User: A tyrosine on one helix of my target, fibronectin binding protein A from Bacillota, is surrounded by side chains from a nanobody. How do the two proteins fit together?

Target: MILVGKNNKQNDYLTNKLARNQELWFHVKDLPGSHVVIQSTEPDETSIQEAAMIAAYYSKARLSGSVPVDATLVKNVKKPNGSKPGYVIYDNQTTYFTTPDEDTVLKLREA

Starting nanobody: QVQLQESGGGLVQAGGSLRLSCAASGSTSSINDMGWYRQAPGKEREFVAGITNRGSTNYADSVKGRFTISRDNDTVYLQMNSLKPEDTAVYYCAAIVFYGLRVLELNFYWGQGTQVTVSS

Folding the sequences together gives this model.
Amino acid sequence: MILVGKNNKQNDYLTNKLARNQELWFHVKDLPGSHVVIQSTEPDETSIQEAAMIAAYYSKARLSGSVPVDATLVKNVKKPNGSKPGYVIYDNQTTYFTTPDEDTVLKLREA
Amino acid sequence: QVQLQESGGGLVQAGGSLRLSCAASGSTSSINDMGWYRQAPGKEREFVAGITNRGSTNYADSVKGRFTISRDNDTVYLQMNSLKPEDTAVYYCAAIVFYGLRVLELNFYWGQGTQVTVSS
């Protein structure tokens, strides 16, 4: 399953309270966007491509093509002391380039 | 639709204890996690404690060792011991529902809040 936060409190809860250290976390590079986590320690390539596209769709780059999306393990994502809910820093990322596809997102939500 | 009703807030002296309760109603079978947030005047609402439908718990660092979250079906409790003036806030019950099948969006439902005031 792929989890998505839609606001600062949801993103904060997803990333810092719910997700496990060895799960894969996704976020659009250098733009505002949702946090996305795959609930698996061994996600297949299809799940990785879906999560990257979903992160691009739930972001300021939603209408863009070839959107860079960063992926890293949850353990590499940190909330600095005193930061707002949903603000994080991260490292050790792999960057995926993807194009948001609304029809695919809708199908994945429904089935 | 999930409705949440908090109770148990009030005025207490520093070092004292309070127990908050929150009863959920409506589409309660859809609730995955429940928890407590709090908001002091002039500050953003912050996480206090959470409990999953499997009973796994999580706490903010500022309350670890003093607060205990528990859950009985659709009712969640927060036992608050060794209260400090810094704990003064409106406490909100939260219910977290995951919508979807393959891709799950998080949604929060909030109670109206209950005031906790800790005097020194």
């Amino acid at each position: 399953m792929i989890l998505v936060g839609k606001n600062n409190k949801q993103n904060d809860y997803l990333t810092n309270k719910l997700a496990r250290n060895q799960e894969l976390w996704f976020h659009v590079k250098d733009l505002p966007g949702s946090h996305v986590v795959i609930q698996s320690t061994e996600p297949d390539e299809t799940s990785i491509q879906e999560a990257a596209m979903i992160a691009a769709y739930y972001s300021k780059a939603r209408l863009s093509g070839s959107v860079p999306v960063d992926a890293t393990l949850v353990k590499n994502v940190k909330k600095p002391n005193g930061s707002k809910p949903g603000y994080v820093i991260y490292d050790n990322q792999t960057t995926y380039f993807t194009t948001p596809d609304e029809d695919t997102v809708l199908k994945l939500r429904e089935a | 639709q999930v409705q949440l009703q908090e109770s148990g807030g009030g005025l207490v002296q520093a070092g004292g204890s309070l127990r908050l309760s929150c009863a959920a109603s409506g589409s309660t079978s859809s609730i995955n996690d429940m928890g407590w947030y709090r908001q002091a005047p002039g500050k953003e609402r912050e996480f206090v404690a959470g409990i999953t439908n499997r009973g796994s718990t999580n706490y903010a660092d500022s309350v670890k060792g003093r607060f205990t979250i528990s859950r009985d079906n659709d009712t969640v409790y927060l036992q608050m011991n060794s209260l400090k003036p810094e704990d003064t806030a409106v406490y909100y019950c939260a219910a977290i529902v995951f919508y979807g099948l393959r891709v799950l969006e998080l949604n929060f439902y909030w109670g109206q809040g209950t005031q906790v005031t800790v005097s020194s």

Advisor: All structures and outcomes here come from a structure prediction model, so real binding may differ. Numbering runs sequentially along each chain, without an antibody scheme.

That tyrosine is the target's Tyr13, and the binder's Asp33, Phe47, Ile96 and Phe108 pack against it. Nearby, the binder's CDR3 loop pairs its backbone with the target's strand from Ile2 to Val4 and reaches the helix bearing target Leu108 and Arg109.

User: What happens with serine in place of Asp33, alanine in place of Gly100 and histidine in place of Leu106?

Advisor: Computed binding goes down sharply, and the model cannot place this mutant with confidence. Asp33, in CDR1, had hydrogen-bonded to target Tyr13, while Leu106 lay against target Gln10 and Leu14. Losing either could matter, as could constraining the loop at Gly100.

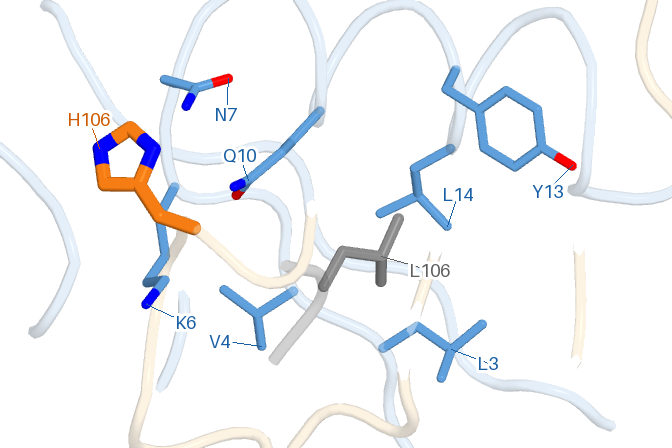
Histidine in place of Leu106, overlaid on the earlier pose near target Gln10 and Leu14, with the old side chain gray, the new one orange and target residues blue. Each close-up shows one of several predicted models, with close polar atoms joined by dashes; the discussion ignores those that don't recur across predictions.

User: And leucine in place of Val103, in CDR3?

Advisor: This is predicted to strengthen binding, and the mutant becomes the running best. Valine sat among target Ile2, Ile54, Leu108 and Arg109. Leucine keeps those contacts and the backbone hydrogen bond to target Leu108, and also reaches target Val4. Its extra carbon probably fills this mostly hydrophobic pocket better.

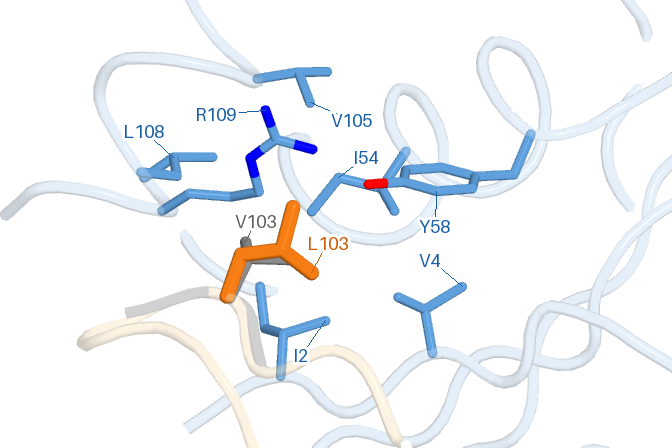
Leucine in place of Val103, among target Ile2, Val4, Ile54 and Leu108.

User: From there, what about arginine in place of Tyr99, glycine in place of Leu101, tyrosine in place of Arg102 and alanine in place of Leu104?

Advisor: Computed binding goes up, so all four carry forward. Tyr102 trades a salt bridge with target Glu50 for hydrogen bonds to target Ser47 and Glu50, and adds packing on target Met1 and Ile2. Gly101 and Ala104 give up side-chain packing but retain their backbone hydrogen bonds, and position 99 has no steady contact either way. No single mutation can take the credit.

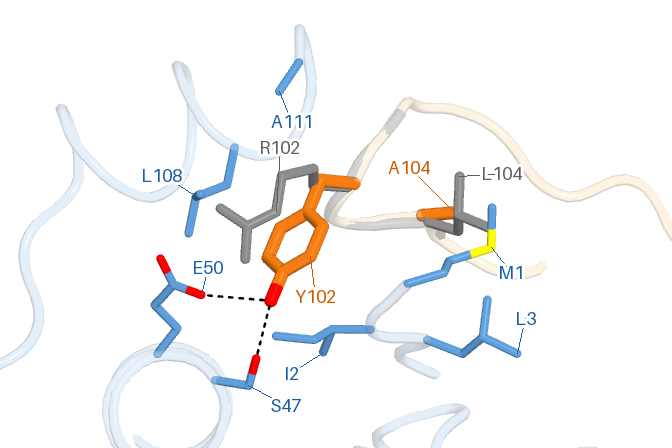
Tyrosine in place of Arg102 and alanine in place of Leu104, near target Met1, Ile2, Ser47 and Glu50.

User: How about histidine in place of Asn58, arginine in place of Glu105, aspartate in place of Asn107 and leucine in place of Phe108?

Advisor: Together they are predicted to weaken binding greatly. Glu105 formed salt bridges with target Lys6 and Arg109, and arginine puts a positive charge beside both, a likely source of repulsion. The binder's His58 also only grazes target Lys17, and its new Leu108 misses target Tyr13.

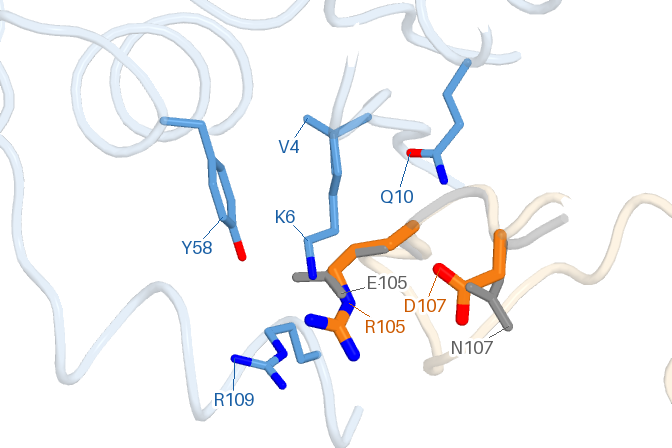
Arginine in place of Glu105 and aspartate in place of Asn107, near target Lys6, Gln10 and Arg109.

User: What does arginine in place of Gly100 do alone?

Advisor: Computed binding goes down steeply. Glycine only brushed target Arg109. Arginine reaches target Met1, but the binder's Gly101 loses its backbone bond to target Arg109, and Tyr102 loses target Met1 and Ser47. The loop may need a shape that glycine adopts most easily.

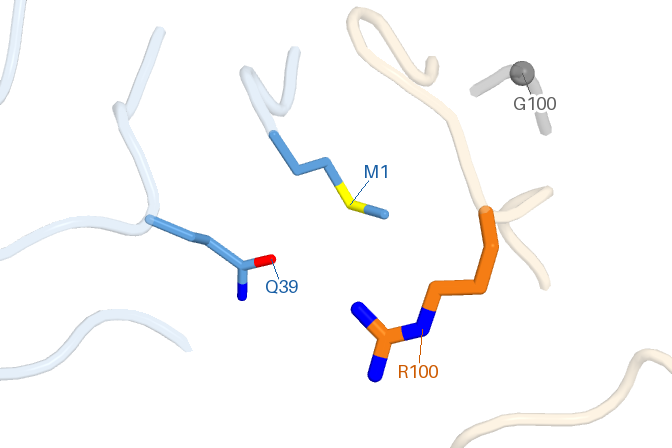
Arginine in place of Gly100, near target Met1 and Gln39, with the old binder overlaid on the new pose.

User: Suppose CDR3 has isoleucine in place of Leu103, serine in place of Ala104, phenylalanine in place of Glu105 and serine in place of Leu106.

Advisor: That is predicted to weaken binding severely. Ser104 preserves the strand pairing, but Ile103 loses target Ile2 and Val4, and Phe105 cannot form salt bridges. Ser106 gives up the hydrophobic packing and the backbone bond to target Val4. These losses probably add up.

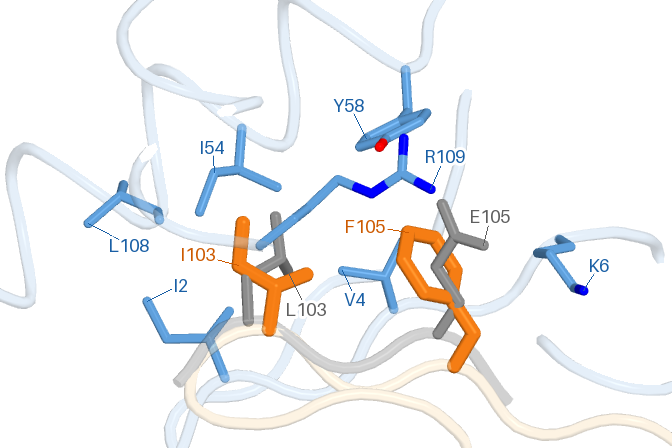
Isoleucine in place of Leu103 and phenylalanine in place of Glu105, near target Val4, Lys6, Ile54 and Arg109.

User: And just proline in place of Ala104?

Advisor: Computed binding goes down a long way. Proline packs on target Met1 and Leu3, but both backbone hydrogen bonds, to target Ile2 and Val4, disappear. Leucine, alanine and serine all made them. Proline has no backbone NH to donate, which probably breaks the pairing.

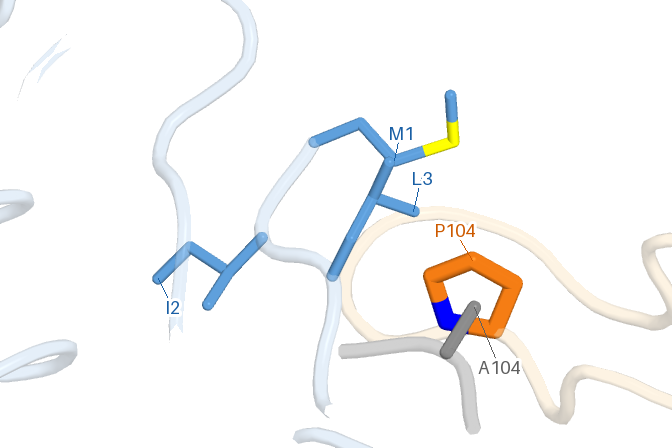
Proline in place of Ala104, beside target Met1, Ile2 and Leu3.

User: What about serine in place of Gly101, asparagine in place of Leu106 and phenylalanine in place of Asn107?

Advisor: The trio is predicted to weaken binding substantially. Asn106 adds a hydrogen bond to target Gln10 but leaves target Leu3 and Leu14, apparently a poor trade on a hydrophobic patch. Ser101 bonds to target Ala111 instead of Arg109, and Phe107 makes only glancing contact.

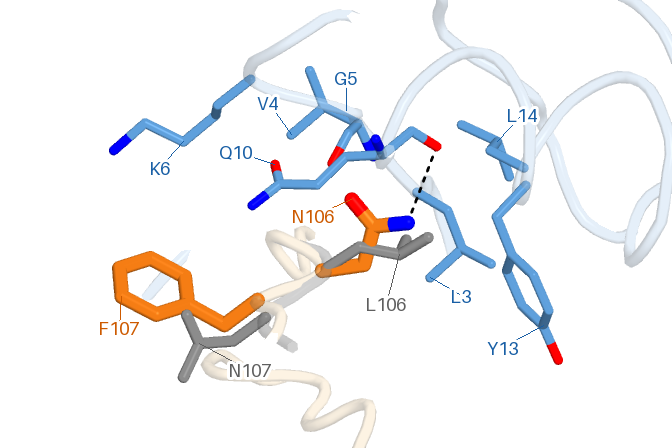
Asparagine in place of Leu106 and phenylalanine in place of Asn107, near target Leu3, Gln10 and Leu14.

User: What if CDR2 has aspartate in place of Arg54 and arginine in place of Ser56, while CDR3 has leucine in place of Phe98?

Advisor: Computed binding goes up, making this the running best. The binder's positions 54 and 56 had made little or no contact. Now Asp54 forms a salt bridge with target Arg20, and Arg56 hydrogen-bonds to the backbone of target Lys17 and Leu18 while packing on Arg20 despite their like charges. Leu98 keeps target Leu3 but loses Met1 and Leu18. The new CDR2 contacts plausibly drive the gain, though they are not isolated here.

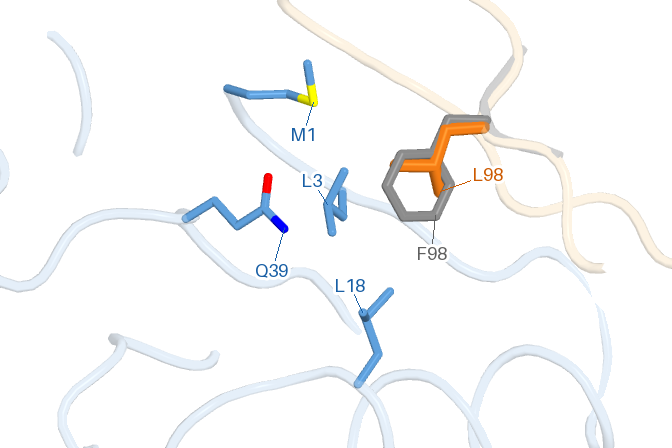
Leucine in place of Phe98, near target Met1, Leu3 and Leu18.

User: How does it fare with isoleucine in place of Asn32, asparagine in place of Asp54, asparagine in place of Arg56 and tyrosine in place of Asn107?

Advisor: Computed binding goes down heavily. Neither new asparagine holds a steady contact, so the salt bridge to target Arg20 and the backbone bonds from Arg56 are gone. Ile32 gains packing on target Leu18, apparently too little to compensate.

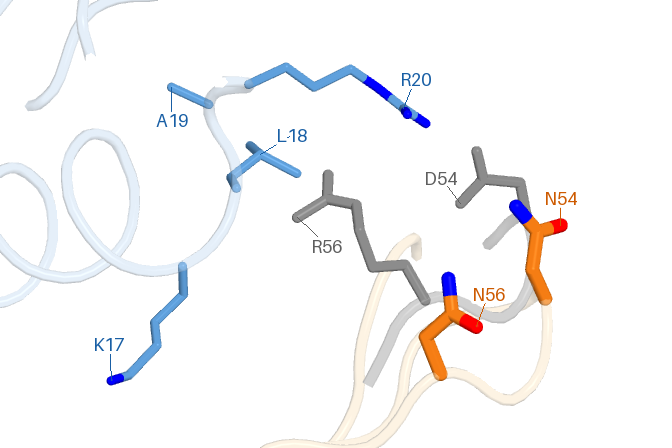
Asparagine in place of both Arg56 and Asp54, near target Lys17, Leu18 and Arg20.

User: And tyrosine in place of Arg56 by itself?

Advisor: It is predicted to weaken binding. Tyrosine merely skims target Arg20 and makes neither of arginine's bonds to the target backbone. The binder's Asp54 also loses its salt bridge and Asn58 its bond to target Lys17, suggesting that Arg56 steadies its neighbours.

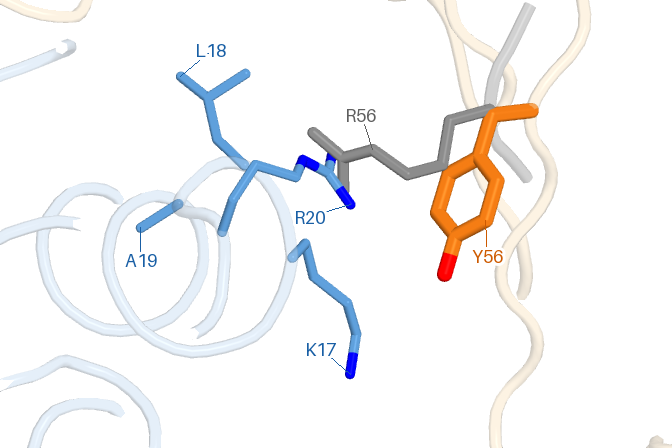
Tyrosine in place of Arg56, near target Lys17, Leu18 and Arg20.

User: What comes of glutamine in place of Arg56, tryptophan in place of Asn58, serine in place of Ile96 and glutamine in place of Asn107?

Advisor: Computed binding goes down by a wide margin. Gln56 finds no lasting partner, Trp58 hardly meets target Lys17, and the salt bridge from Asp54 breaks again. Ser96 still touches target Tyr13, but the binder's Phe47 no longer does. The loosened CDR2 is a likely contributor.

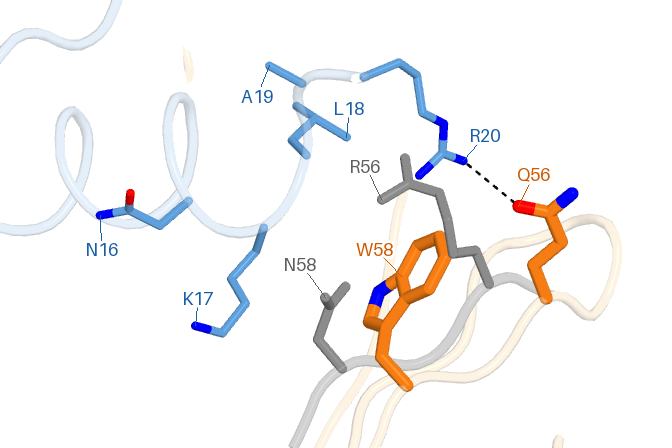
Glutamine in place of Arg56 and tryptophan in place of Asn58, near target Lys17 and Arg20.

User: What about leucine in place of Gly100?

Advisor: This mutation is predicted to weaken binding greatly. Leucine gains no steady contact, while the binder's Gly101 and Tyr102 lose their backbone bonds to target Arg109 and Leu108. Charged and hydrophobic replacements both disturb these neighbours, which points to loop geometry as the cause.

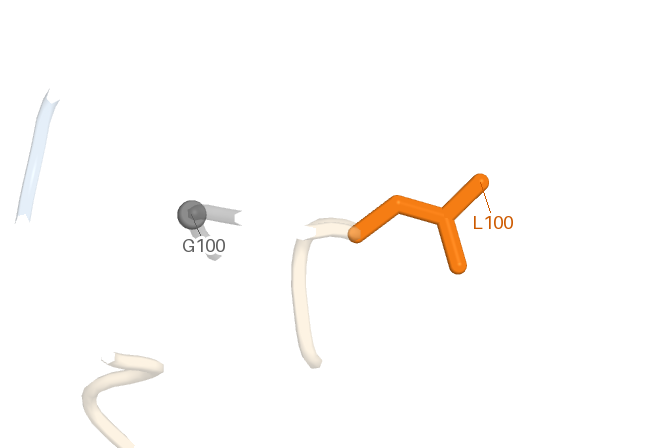
Leucine in place of Gly100, with the old binder overlaid on the new pose and no target residue close enough to draw.

User: And going back to arginine in place of Tyr102?

Advisor: Computed binding stays about level, and the running best keeps tyrosine. Arginine gives up packing on target Met1 and Ile2 but restores the salt bridge with target Glu50. Both residues hydrogen-bond to target Ser47 and make the same backbone bonds. The earlier gain that included Tyr102 may therefore owe more to the accompanying mutations.

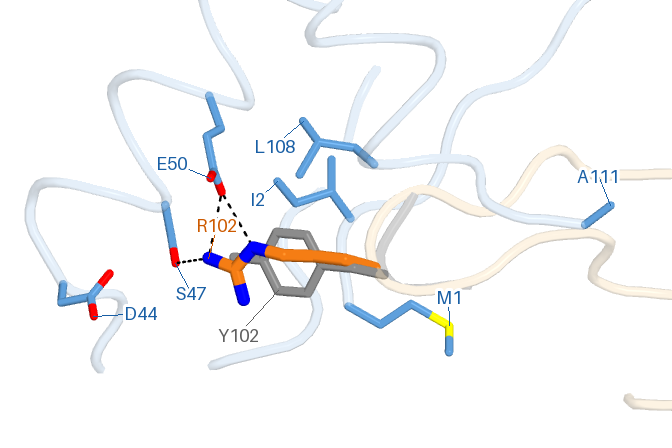
Arginine in place of Tyr102, near target Ile2, Ser47 and Glu50.

User: Consider serine in place of Thr52, tyrosine in place of Leu103 and tyrosine in place of Phe108.

Advisor: Computed binding goes down sharply. Tyr103 adds hydrogen bonds to target Tyr58 and Val105, but loses the backbone bond to target Leu108, and the binder's Glu105 loses its bond to target Tyr58. The ring may be too large for the pocket. The binder's Tyr108 also leaves target Lys9 and Tyr13, so the cost may be shared.

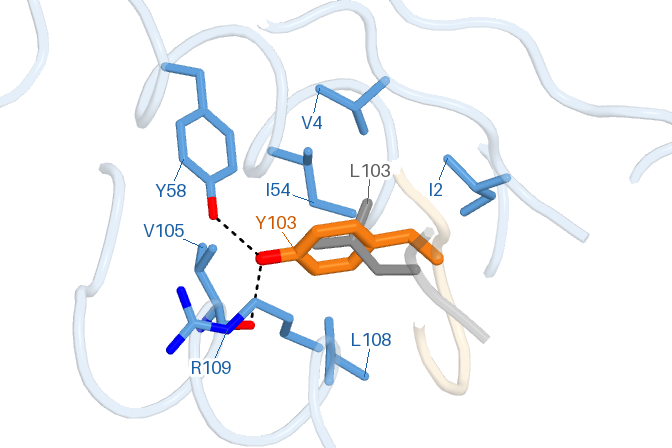
Tyrosine in place of Leu103, among target Ile54, Tyr58, Val105 and Leu108.

User: What does glutamine in place of Asn58 do in CDR2?

Advisor: It is predicted to weaken binding. Like asparagine, glutamine packs on target Lys17 and hydrogen-bonds to its backbone. The binder's Phe47 loses target Tyr13, but otherwise the contacts offer little explanation.

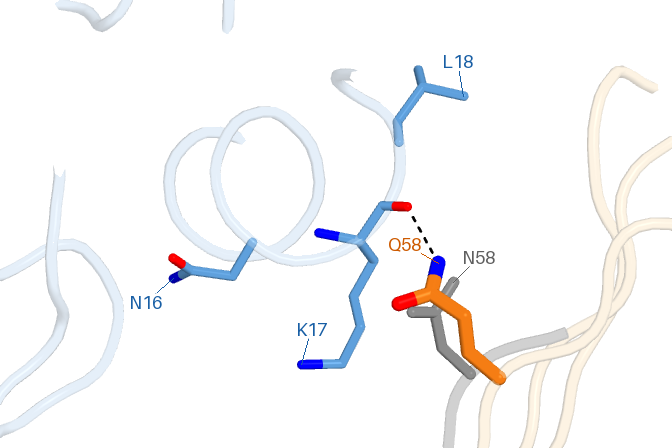
Glutamine in place of Asn58, beside target Asn16, Lys17 and Leu18.

User: How about threonine in place of Asp33, serine in place of Arg56, lysine in place of Leu98 and valine in place of Leu106?

Advisor: This mutant is predicted to weaken binding substantially. Thr33 loses target Tyr13, Ser56 loses the contacts arginine made, and the shorter Val106 misses target Gln10 and Leu14. Lys98 adds a hydrogen bond to target Gln39, which seems unable to offset losses at three sites.

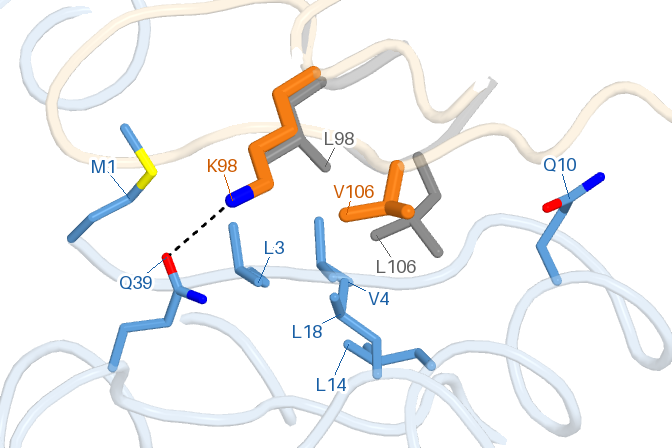
Valine in place of Leu106 and lysine in place of Leu98, near target Leu3, Leu14 and Gln39.

User: And leucine in place of Ile96, aspartate in place of Leu103 and aspartate in place of Glu105?

Advisor: Computed binding goes down steeply, with no reliable pose to inspect. Asp103 would bury a charge in leucine's hydrophobic pocket, and Asp105 may be too short to bridge target Lys6 and Arg109. Whether Leu96 could still meet target Tyr13 is unknown.

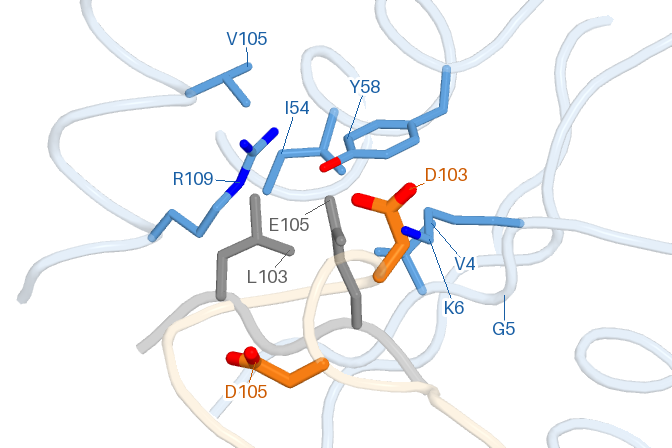
Aspartate in place of both Leu103 and Glu105, overlaid on the earlier pose near target Lys6, Ile54 and Arg109.

User: Which design comes out best overall?

Advisor: The one with Asp54, Arg56, Leu98, Arg99, Gly101, Tyr102, Leu103 and Ala104. Its computed binding is far above the starting design's, and its interface is confidently modelled.

Final nanobody: QVQLQESGGGLVQAGGSLRLSCAASGSTSSINDMGWYRQAPGKEREFVAGITNDGRTNYADSVKGRFTISRDNDTVYLQMNSLKPEDTAVYYCAAIVLRGGYLAELNFYWGQGTQVTVSS

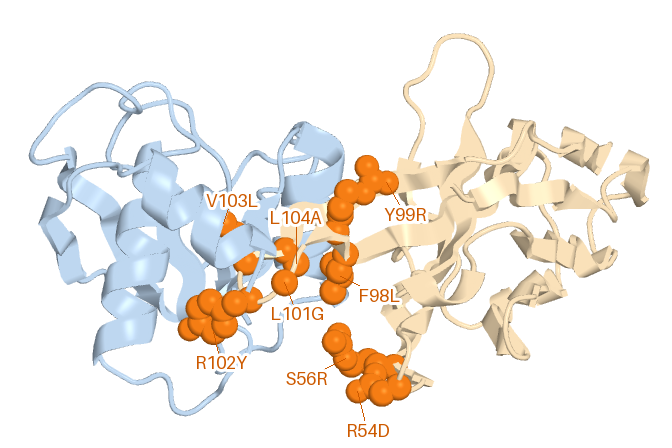
The whole final complex, with the target pale blue, the binder pale orange and side chains that differ from the start as orange spheres.

User: So what does this target want from a binder?

Advisor: The predictions favor a CDR3 that pairs with the target's Ile2 and Val4 backbone, with glycine at binder position 100 and no proline at 104. Leucine suits the hydrophobic pocket at 103, and either tyrosine or arginine serves at 102, facing target Ser47 and Glu50. They also favor Glu105 between target Lys6 and Arg109, and Leu106 against target Leu14, although those two were only changed alongside other residues.

Around target Tyr13, the best design retains the binder's Asp33, Phe47, Ile96 and Phe108. In CDR2, the predictions favor Arg56 and Asn58 bonding to the target backbone at Lys17, with Asp54 facing target Arg20.

They disfavor a bulky side chain at binder position 100 and, less certainly, a charge or large ring at 103, a positive charge at 105 and polar residues at 106. Above all, avoid trading backbone hydrogen bonds for extra side-chain contacts.